Scientist: The target is a group-specific protein from Bacillales, possibly just one domain of it: MGNIYSAQNIAAYFIYELNEQRVFINSEALQHLLAKVEMDWKSRFGHSAFSENVSSLTTSKYAVKEVYEAYKECGECHLQIPAKEWHLEYGKFQLVHRPYGVPAFTADEQMLINNIIAKYREVILKKVS

The starting binder is a nanobody, numbered sequentially along its chain: QVQLVESGGGLVQPGGSLRLSCAASGRLFSLFAMNWVRQPPGKGLEWVSGINGDGTETVYADSVEGRFTIIRDNDKKMVYLQMTSLKTEDTAVYYCAKDTQPNGRLTGRFDSEGQGTQVTVSS

Modelled complex:
């Protein structure tokens, strides 16, 4: 069936997961990963995974503009933590600035994401060896 | 792409009223709860009010409850903040902010702020 998520949360998943695996990821790589999600999600589930509009990397420098804007200042640097959003803390009614959280993927969704990560990791390991 | 444009601010005397507007663009507007936040002079952001995706649930900060009303019109992709009984402490730049989760619920997480609109309450 495939759920719809914010691209910021899917991006956060890639950043956390690839850092856990000690695999390089920068802003450009993040956009390519998101583009692959768009392609595979549409193929598997018949619709976009993203609540945001998606552009083609053949005609645009980003797949998801909101994610591009969040990470463009890092340039070619490795992304260690996700971009931040505002959180309202219950009981205090105060805003706190925290990294984007990760989605709760279903099993089918997680398998799709895992396959994308595996292929990306394969490419990165070739460049290092 | 969701863009948020705030308007309707101005100079008003204490006890006065103003209605702020937030125009959204892009698709799936009704999947997102919407919020008003404000930044008083020299202070950090404060949350003011929120409304869920279909408009059936509204919540307010204690400081504005009973004086402010949040309204949304999903057909026009608009959010409003009707302010009454304004006080000098309501002086701030007001921003509308989109909840980041596409589930229609007020989750307390925000992004996609616009330029804001200035409200000044002064005698």
């Amino acid at each position: 069936m495939g759920n719809i998520y914010s691209a910021q949360n899917i991006a956060a998943y890639f950043i956390y997961e690839l850092n856990e695996q000690r695999v390089f990821i920068n802003s450009e790589a993040l956009q390519h990963l998101l583009a692959k999600v768009e392609m595979d999600w549409k193929s598997r589930f018949g619709h976009s995974a993203f609540s945001e509009n998606v552009s083609s990397l053949t005609t645009s420098k980003y797949a998801v503009k909101e994610v591009y804007e969040a990470y463009k200042e890092c340039g070619e640097c490795h992304l260690q933590i996700p971009a931040k959003e505002w959180h309202l803390e219950y009981g205090k009614f105060q805003l706190v600035h925290r990294p984007y959280g990760v989605p709760a993927f279903t099993a089918d969704e997680q398998m799709l994401i895992n396959n994308i990560i595996a292929k990306y990791r394969e490419v990165i390991l070739k460049k290092v060896s | 792409q969701v863009q948020l444009v705030e308007s309707g601010g101005g100079l008003v005397q204490p006890g006065g009223s103003l209605r702020l507007s937030c125009a959204a663009s892009g698709r799936l507007f009704s999947l997102f709860a919407m919020n008003w936040v404000r930044q008083p002079p020299g202070k950090g952001l404060e949350w003011v009010s929120g409304i869920n995706g279909d408009g059936t649930e509204t919540v307010y900060a204690d400081s504005v409850e009973g004086r402010f009303t949040i309204i949304r019109d999903n057909d026009k992709k608009m959010v409003y903040l009707q302010m009454t009984s304004l006080k000098t402490e309501d002086t701030a730049v007001y921003y509308c902010a989109k909840d980041t989760q596409p589930n229609g619920r007020l989750t307390g997480r925000f992004d996609s702020e616009g330029q804001g609109t200035q409200v000044t309450v002064s005698s």

Which part of the target are we looking at?

Colleague: A surface that includes the strand residues Glu85, Trp86 and His87, hydrophobic and aromatic loop residues such as Ile4, Leu88, Phe93, Leu95 and Tyr100, and a largely polar loop around Ser51. The starting nanobody has no reliable placement on the target. All structures and mutation effects here come from computer prediction, with nothing measured.

Scientist: What does the first step, Arg27Thr/Thr100Leu/Phe110Leu, do?

Colleague: It is disfavored by the calculation. It removes a charge from CDR1, the first binding loop, and puts two leucines in CDR3, the third. Neither version docks convincingly, so contacts offer no explanation.

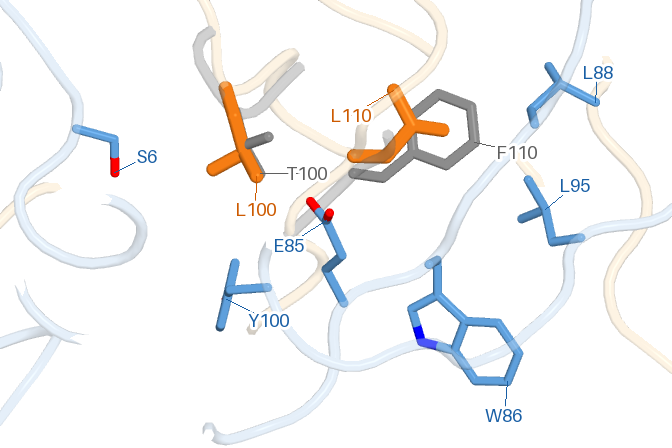
Phe110Leu and Thr100Leu near target Glu85, Trp86, Leu95 and Tyr100, with old side chains gray, new ones orange and target residues blue. In every panel, a dashed line is a polar contact in that particular model; some don't hold up in repeat predictions, and the text doesn't count them.

Scientist: And bulkier CDR3 residues, with Thr100Tyr/Pro102Leu/Phe110Trp?

Colleague: They are predicted to weaken binding relative to the start. Large side chains offer more surface to bury, but the placement stays uncertain.

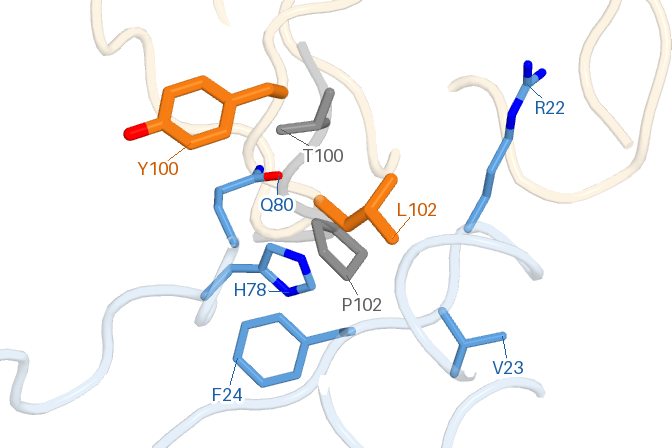
Thr100Tyr and Pro102Leu near target Arg22, Phe24 and His78, with the old binder laid onto the new pose.

Scientist: What about smaller residues in both loops, Arg27Ser/Pro102Gly?

Colleague: The predicted effect is negative. Glycine generally loosens a backbone that proline restrains, though without a trustworthy pose the cause remains open.

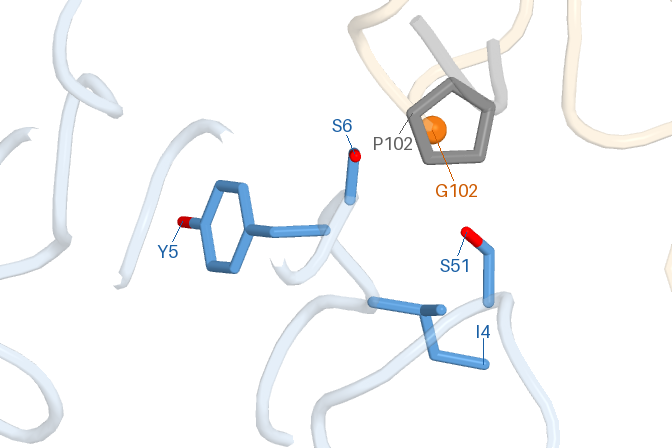
Pro102Gly beside target Ile4, Tyr5, Ser6 and Ser51.

Scientist: How does Leu106Asp/Gly108Glu/Asp111Gly fare?

Colleague: The calculation disfavors it. CDR3 gains two acidic groups and loses one, and the binder still has no settled position. The start remains the best design so far.

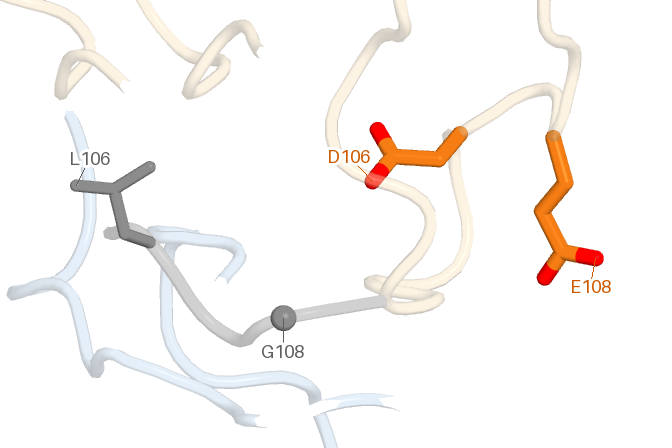
Gly108Glu and Leu106Asp, with the old binder laid onto the new pose and no target residue close enough to draw.

Scientist: And Phe110Met alone, late in CDR3?

Colleague: That is predicted to strengthen binding, and it becomes the best design so far. A well-defined pose appears, in which Met110 rests against target Trp86 and Leu95 and forms a backbone-to-backbone hydrogen bond with Trp86. Methionine is hydrophobic, unbranched and flexible, so it may fit this patch more easily than a rigid ring does.

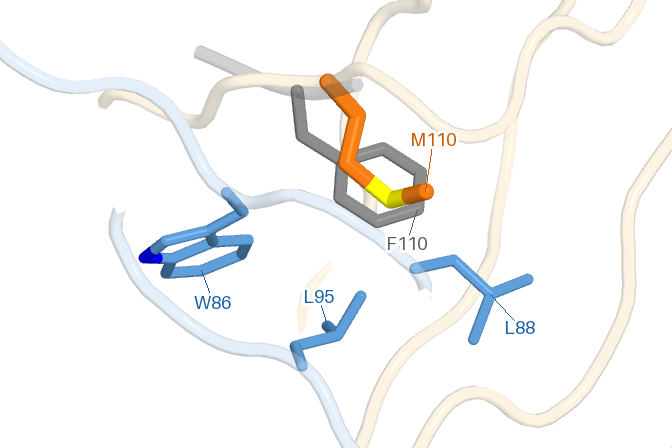
Phe110Met beside target Trp86, Leu88 and Leu95.

Scientist: With Met110 carried forward, what does Asn103Thr do?

Colleague: The prediction is essentially unchanged. Neither residue at this CDR3 position keeps a lasting contact with the target, which probably explains the indifference. Asn103 stays.

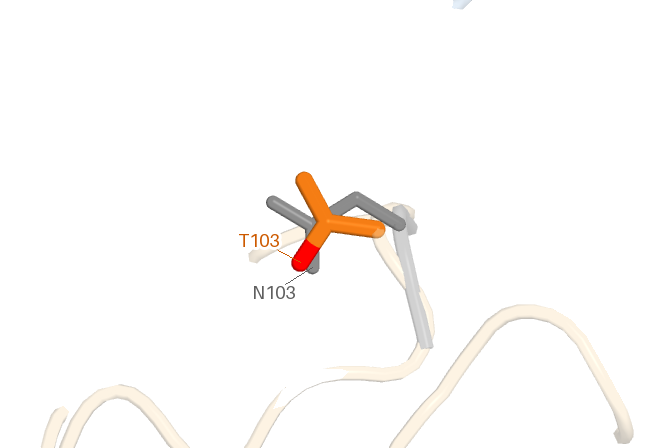
Asn103Thr, with no target residue near enough to draw.

Scientist: What about Asp111Thr, next to the methionine?

Colleague: Its predicted effect is negative, so it is dropped. Asp111 hydrogen-bonds to target Tyr100, and with threonine the whole pose becomes uncertain. Threonine can form hydrogen bonds too, so the contacts don't establish why it falls short in this design.

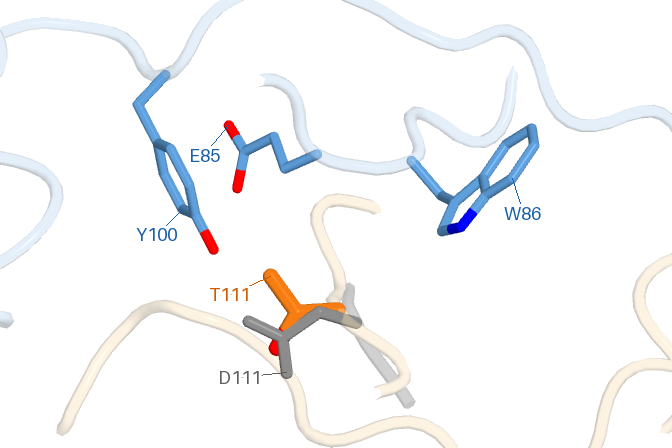
Asp111Thr near target Glu85, Trp86 and Tyr100.

Scientist: And Phe32Ser/Met110Leu?

Colleague: That pair is strongly disfavored by the calculation, and the placement is no longer reliable. It removes a CDR1 ring that lies against target Ser51 and puts a branched side chain where methionine meets target Trp86 and Leu95. Either change could spoil the packing, and this step cannot separate them.

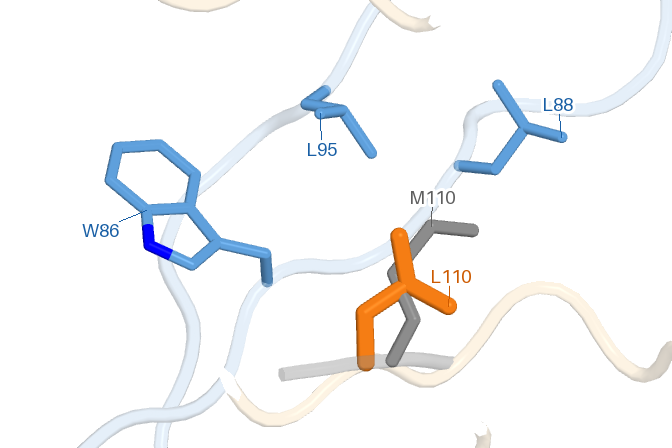
Met110Leu beside target Trp86, Leu88 and Leu95.

Scientist: What happens with Arg27Tyr/Arg109Ala/Ser112Arg?

Colleague: Binding is predicted to weaken, and the pose again becomes doubtful. Beforehand, binder Arg27 hydrogen-bonds to target Asn53 and the backbone of Phe50 and Glu52. Binder Arg109 lies along target Glu85 and His87, and binder Ser112 against target Trp86. Alanine may be too short to cover that strand, or the new arginine too bulky, but neither effect is isolated.

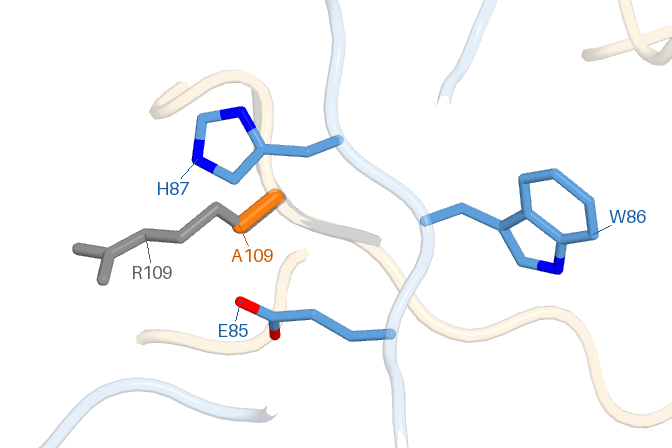
Arg109Ala near target Glu85, Trp86 and His87.

Scientist: And Arg27Tyr by itself?

Colleague: It comes out about even, so Arg27 stays. Tyrosine gives up those hydrogen bonds and only grazes target Ser51, which also loses its contact with binder Leu28. New packing of binder Val2 on target Glu66 and binder Asp111 on target Tyr100 may compensate. This suggests that the previous setback involves position 109 or 112.

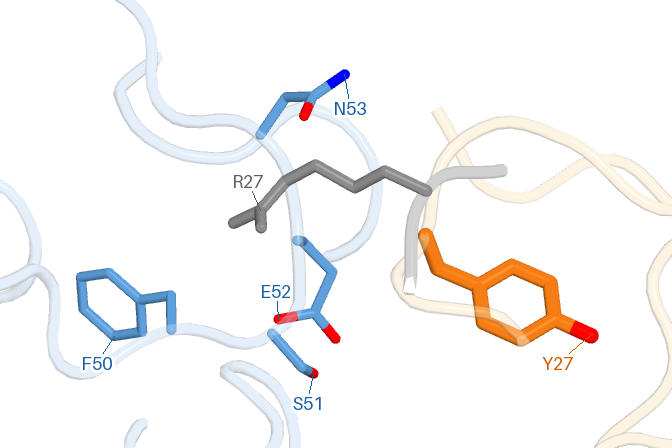
Arg27Tyr beside target Phe50, Ser51, Glu52 and Asn53.

Scientist: What does Thr56Ser do in CDR2?

Colleague: The predicted effect is about neutral, and it isn't kept. It removes one methyl group at a position where neither residue steadily touches the target.

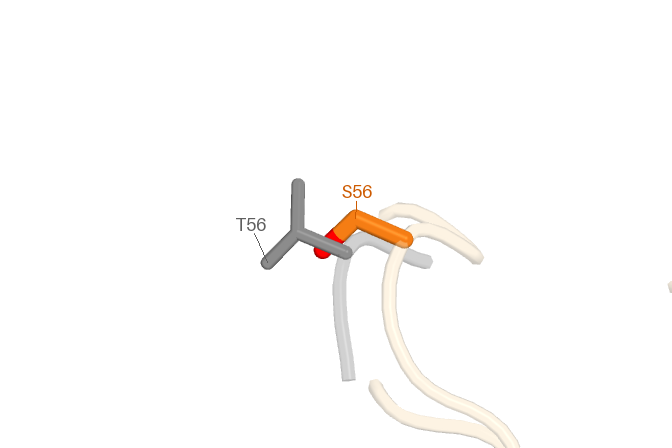
Thr56Ser, with no target residue within drawing distance.

Scientist: How about two asparagines, Leu28Asn/Thr100Asn?

Colleague: The calculation shows little preference. Asn28 trades packing against target Ser51 for a hydrogen bond to its backbone. Asn100 keeps threonine's hydrogen bond to target Glu85 but loses the packing against target Tyr100.

Elsewhere, binder Gln3 gains a hydrogen bond to target Glu66, and binder Pro102 leaves target Ser51. Binder Asp111 settles against target Tyr100 but comes close to the target's similarly charged Glu85. Gains and losses plausibly cancel, and the best design so far still carries only Phe110Met.

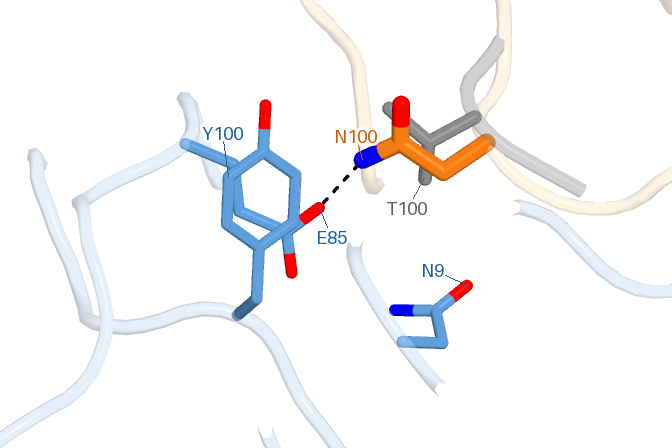
Thr100Asn near target Asn9, Glu85 and Tyr100.

Scientist: And Met110Phe/Asp111Glu?

Colleague: The predicted effect is strongly negative, with no dependable pose left. The mutations replace the methionine against target Trp86 and Leu95 and lengthen the acid that bonds to target Tyr100. The result fits the earlier preference for methionine over phenylalanine, although glutamate may contribute.

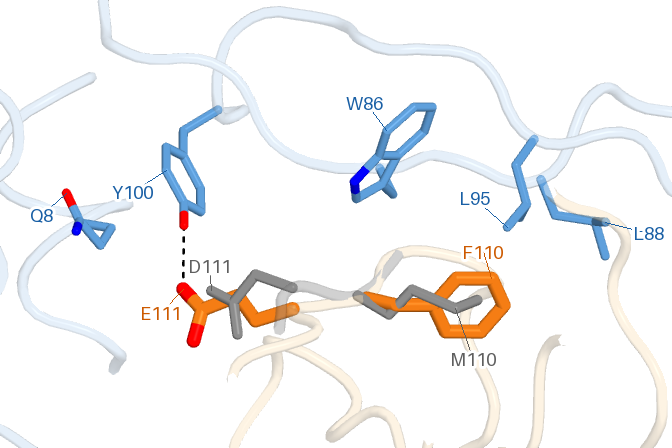
Met110Phe and Asp111Glu near target Trp86, Leu88, Leu95 and Tyr100.

Scientist: What about Leu28Gly/Pro102Ser/Asp111Thr?

Colleague: It is strongly favored by the calculation and becomes the best design so far. Gly28 gives up leucine's contact with target Ser51. Ser102 exchanges proline's packing against target Ile4, Tyr5 and Ser51 for a hydrogen bond to the Ile4 backbone. Thr111 keeps the hydrogen bond to target Tyr100 and also nestles against that residue.

Meanwhile, binder Arg27 gains packing against target Ile4 and Ser48, and swaps its hydrogen bond to target Asn53 for one to Ser48. Binder Gln101 loses a bond to target Asn9. More flexible loops may be settling into a better fit, but no single mutation earns the credit. Since Asp111Thr alone is disfavored, its partners seem to alter or outweigh its effect.

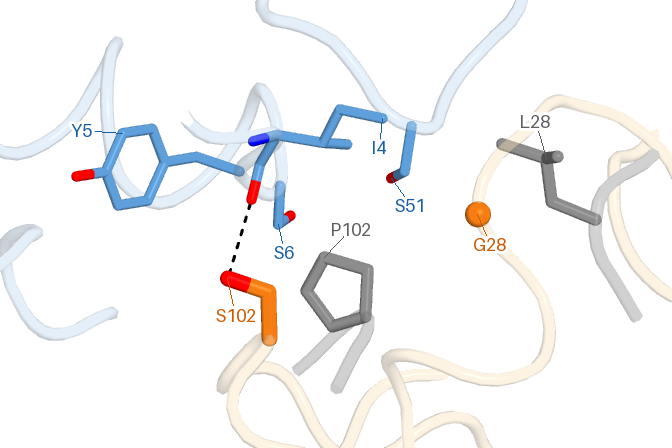
Pro102Ser and Leu28Gly with target Ile4, Tyr5, Ser6 and Ser51.

Scientist: On top of those, what does Arg109Lys/Thr111His do?

Colleague: The pair is predicted to strengthen binding, and both are kept. Lys109 preserves the positive charge and the packing against target Glu85 and His87. His111, like threonine, both touches and hydrogen-bonds to target Tyr100. Its ring might suit that aromatic neighbor better, but the unchanged contacts don't explain the gain or assign it to either mutation.

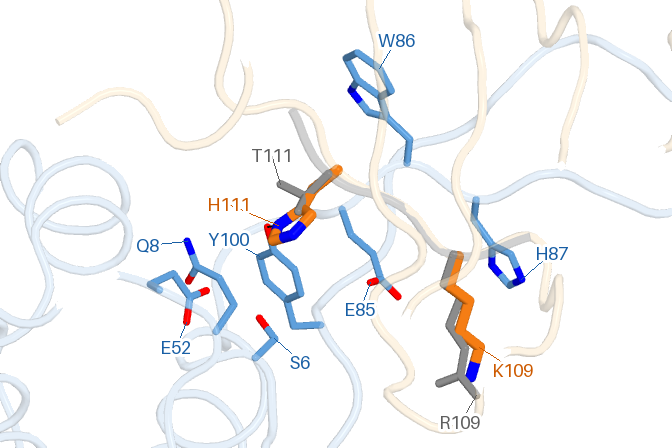
Arg109Lys and Thr111His near target Glu85, Trp86, His87 and Tyr100.

Scientist: Which design is best overall?

Colleague: The one carrying Leu28Gly/Pro102Ser/Arg109Lys/Phe110Met/Asp111His, which has a confidently modelled interface and is strongly favored over the start: QVQLVESGGGLVQPGGSLRLSCAASGRGFSLFAMNWVRQPPGKGLEWVSGINGDGTETVYADSVEGRFTIIRDNDKKMVYLQMTSLKTEDTAVYYCAKDTQSNGRLTGKMHSEGQGTQVTVSS

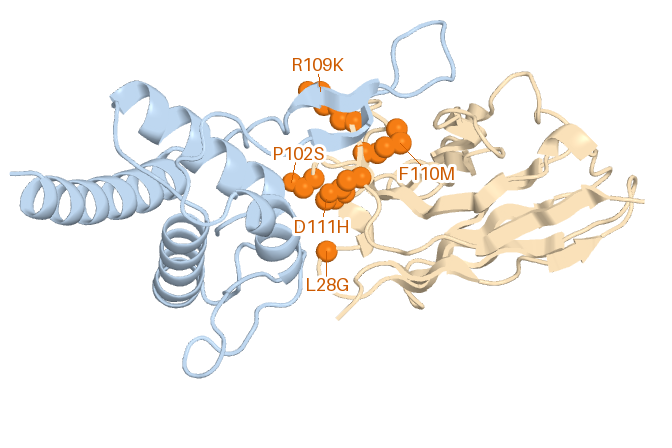
The final complex, with the target pale blue, the binder pale orange and side chains that differ from the start as orange spheres.

Scientist: So what does this target want from a binder?

Colleague: The predictions favor hydrophobic cover for target Trp86 and Leu95, most clearly by methionine at binder position 110. Unchanged framework residues extend that cover. Binder Val37 and Leu45 meet the same pair, and binder Trp47 reaches target Leu88, Phe93 and Leu95. Backbone hydrogen bonds from binder positions 45, 47, 108 and 110 accompany the packing.

Around that patch, the favored design has a long, positive Lys109 along target Glu85 and His87, and Thr100 hydrogen-bonding to target Glu85. Its His111 offers target Tyr100 both packing and a hydrogen bond. Small residues at binder positions 28 and 102 are favored as part of a combination. Binder Arg27 engages the target's Ser51 loop, although tyrosine does about as well in an earlier design.

The predictions argue against phenylalanine at binder position 110, and against the combinations that put leucine or tryptophan there, or that shorten 109 while enlarging 112. Conservative mutations at binder positions 56 and 103, which make no steady contact, are expected to do little.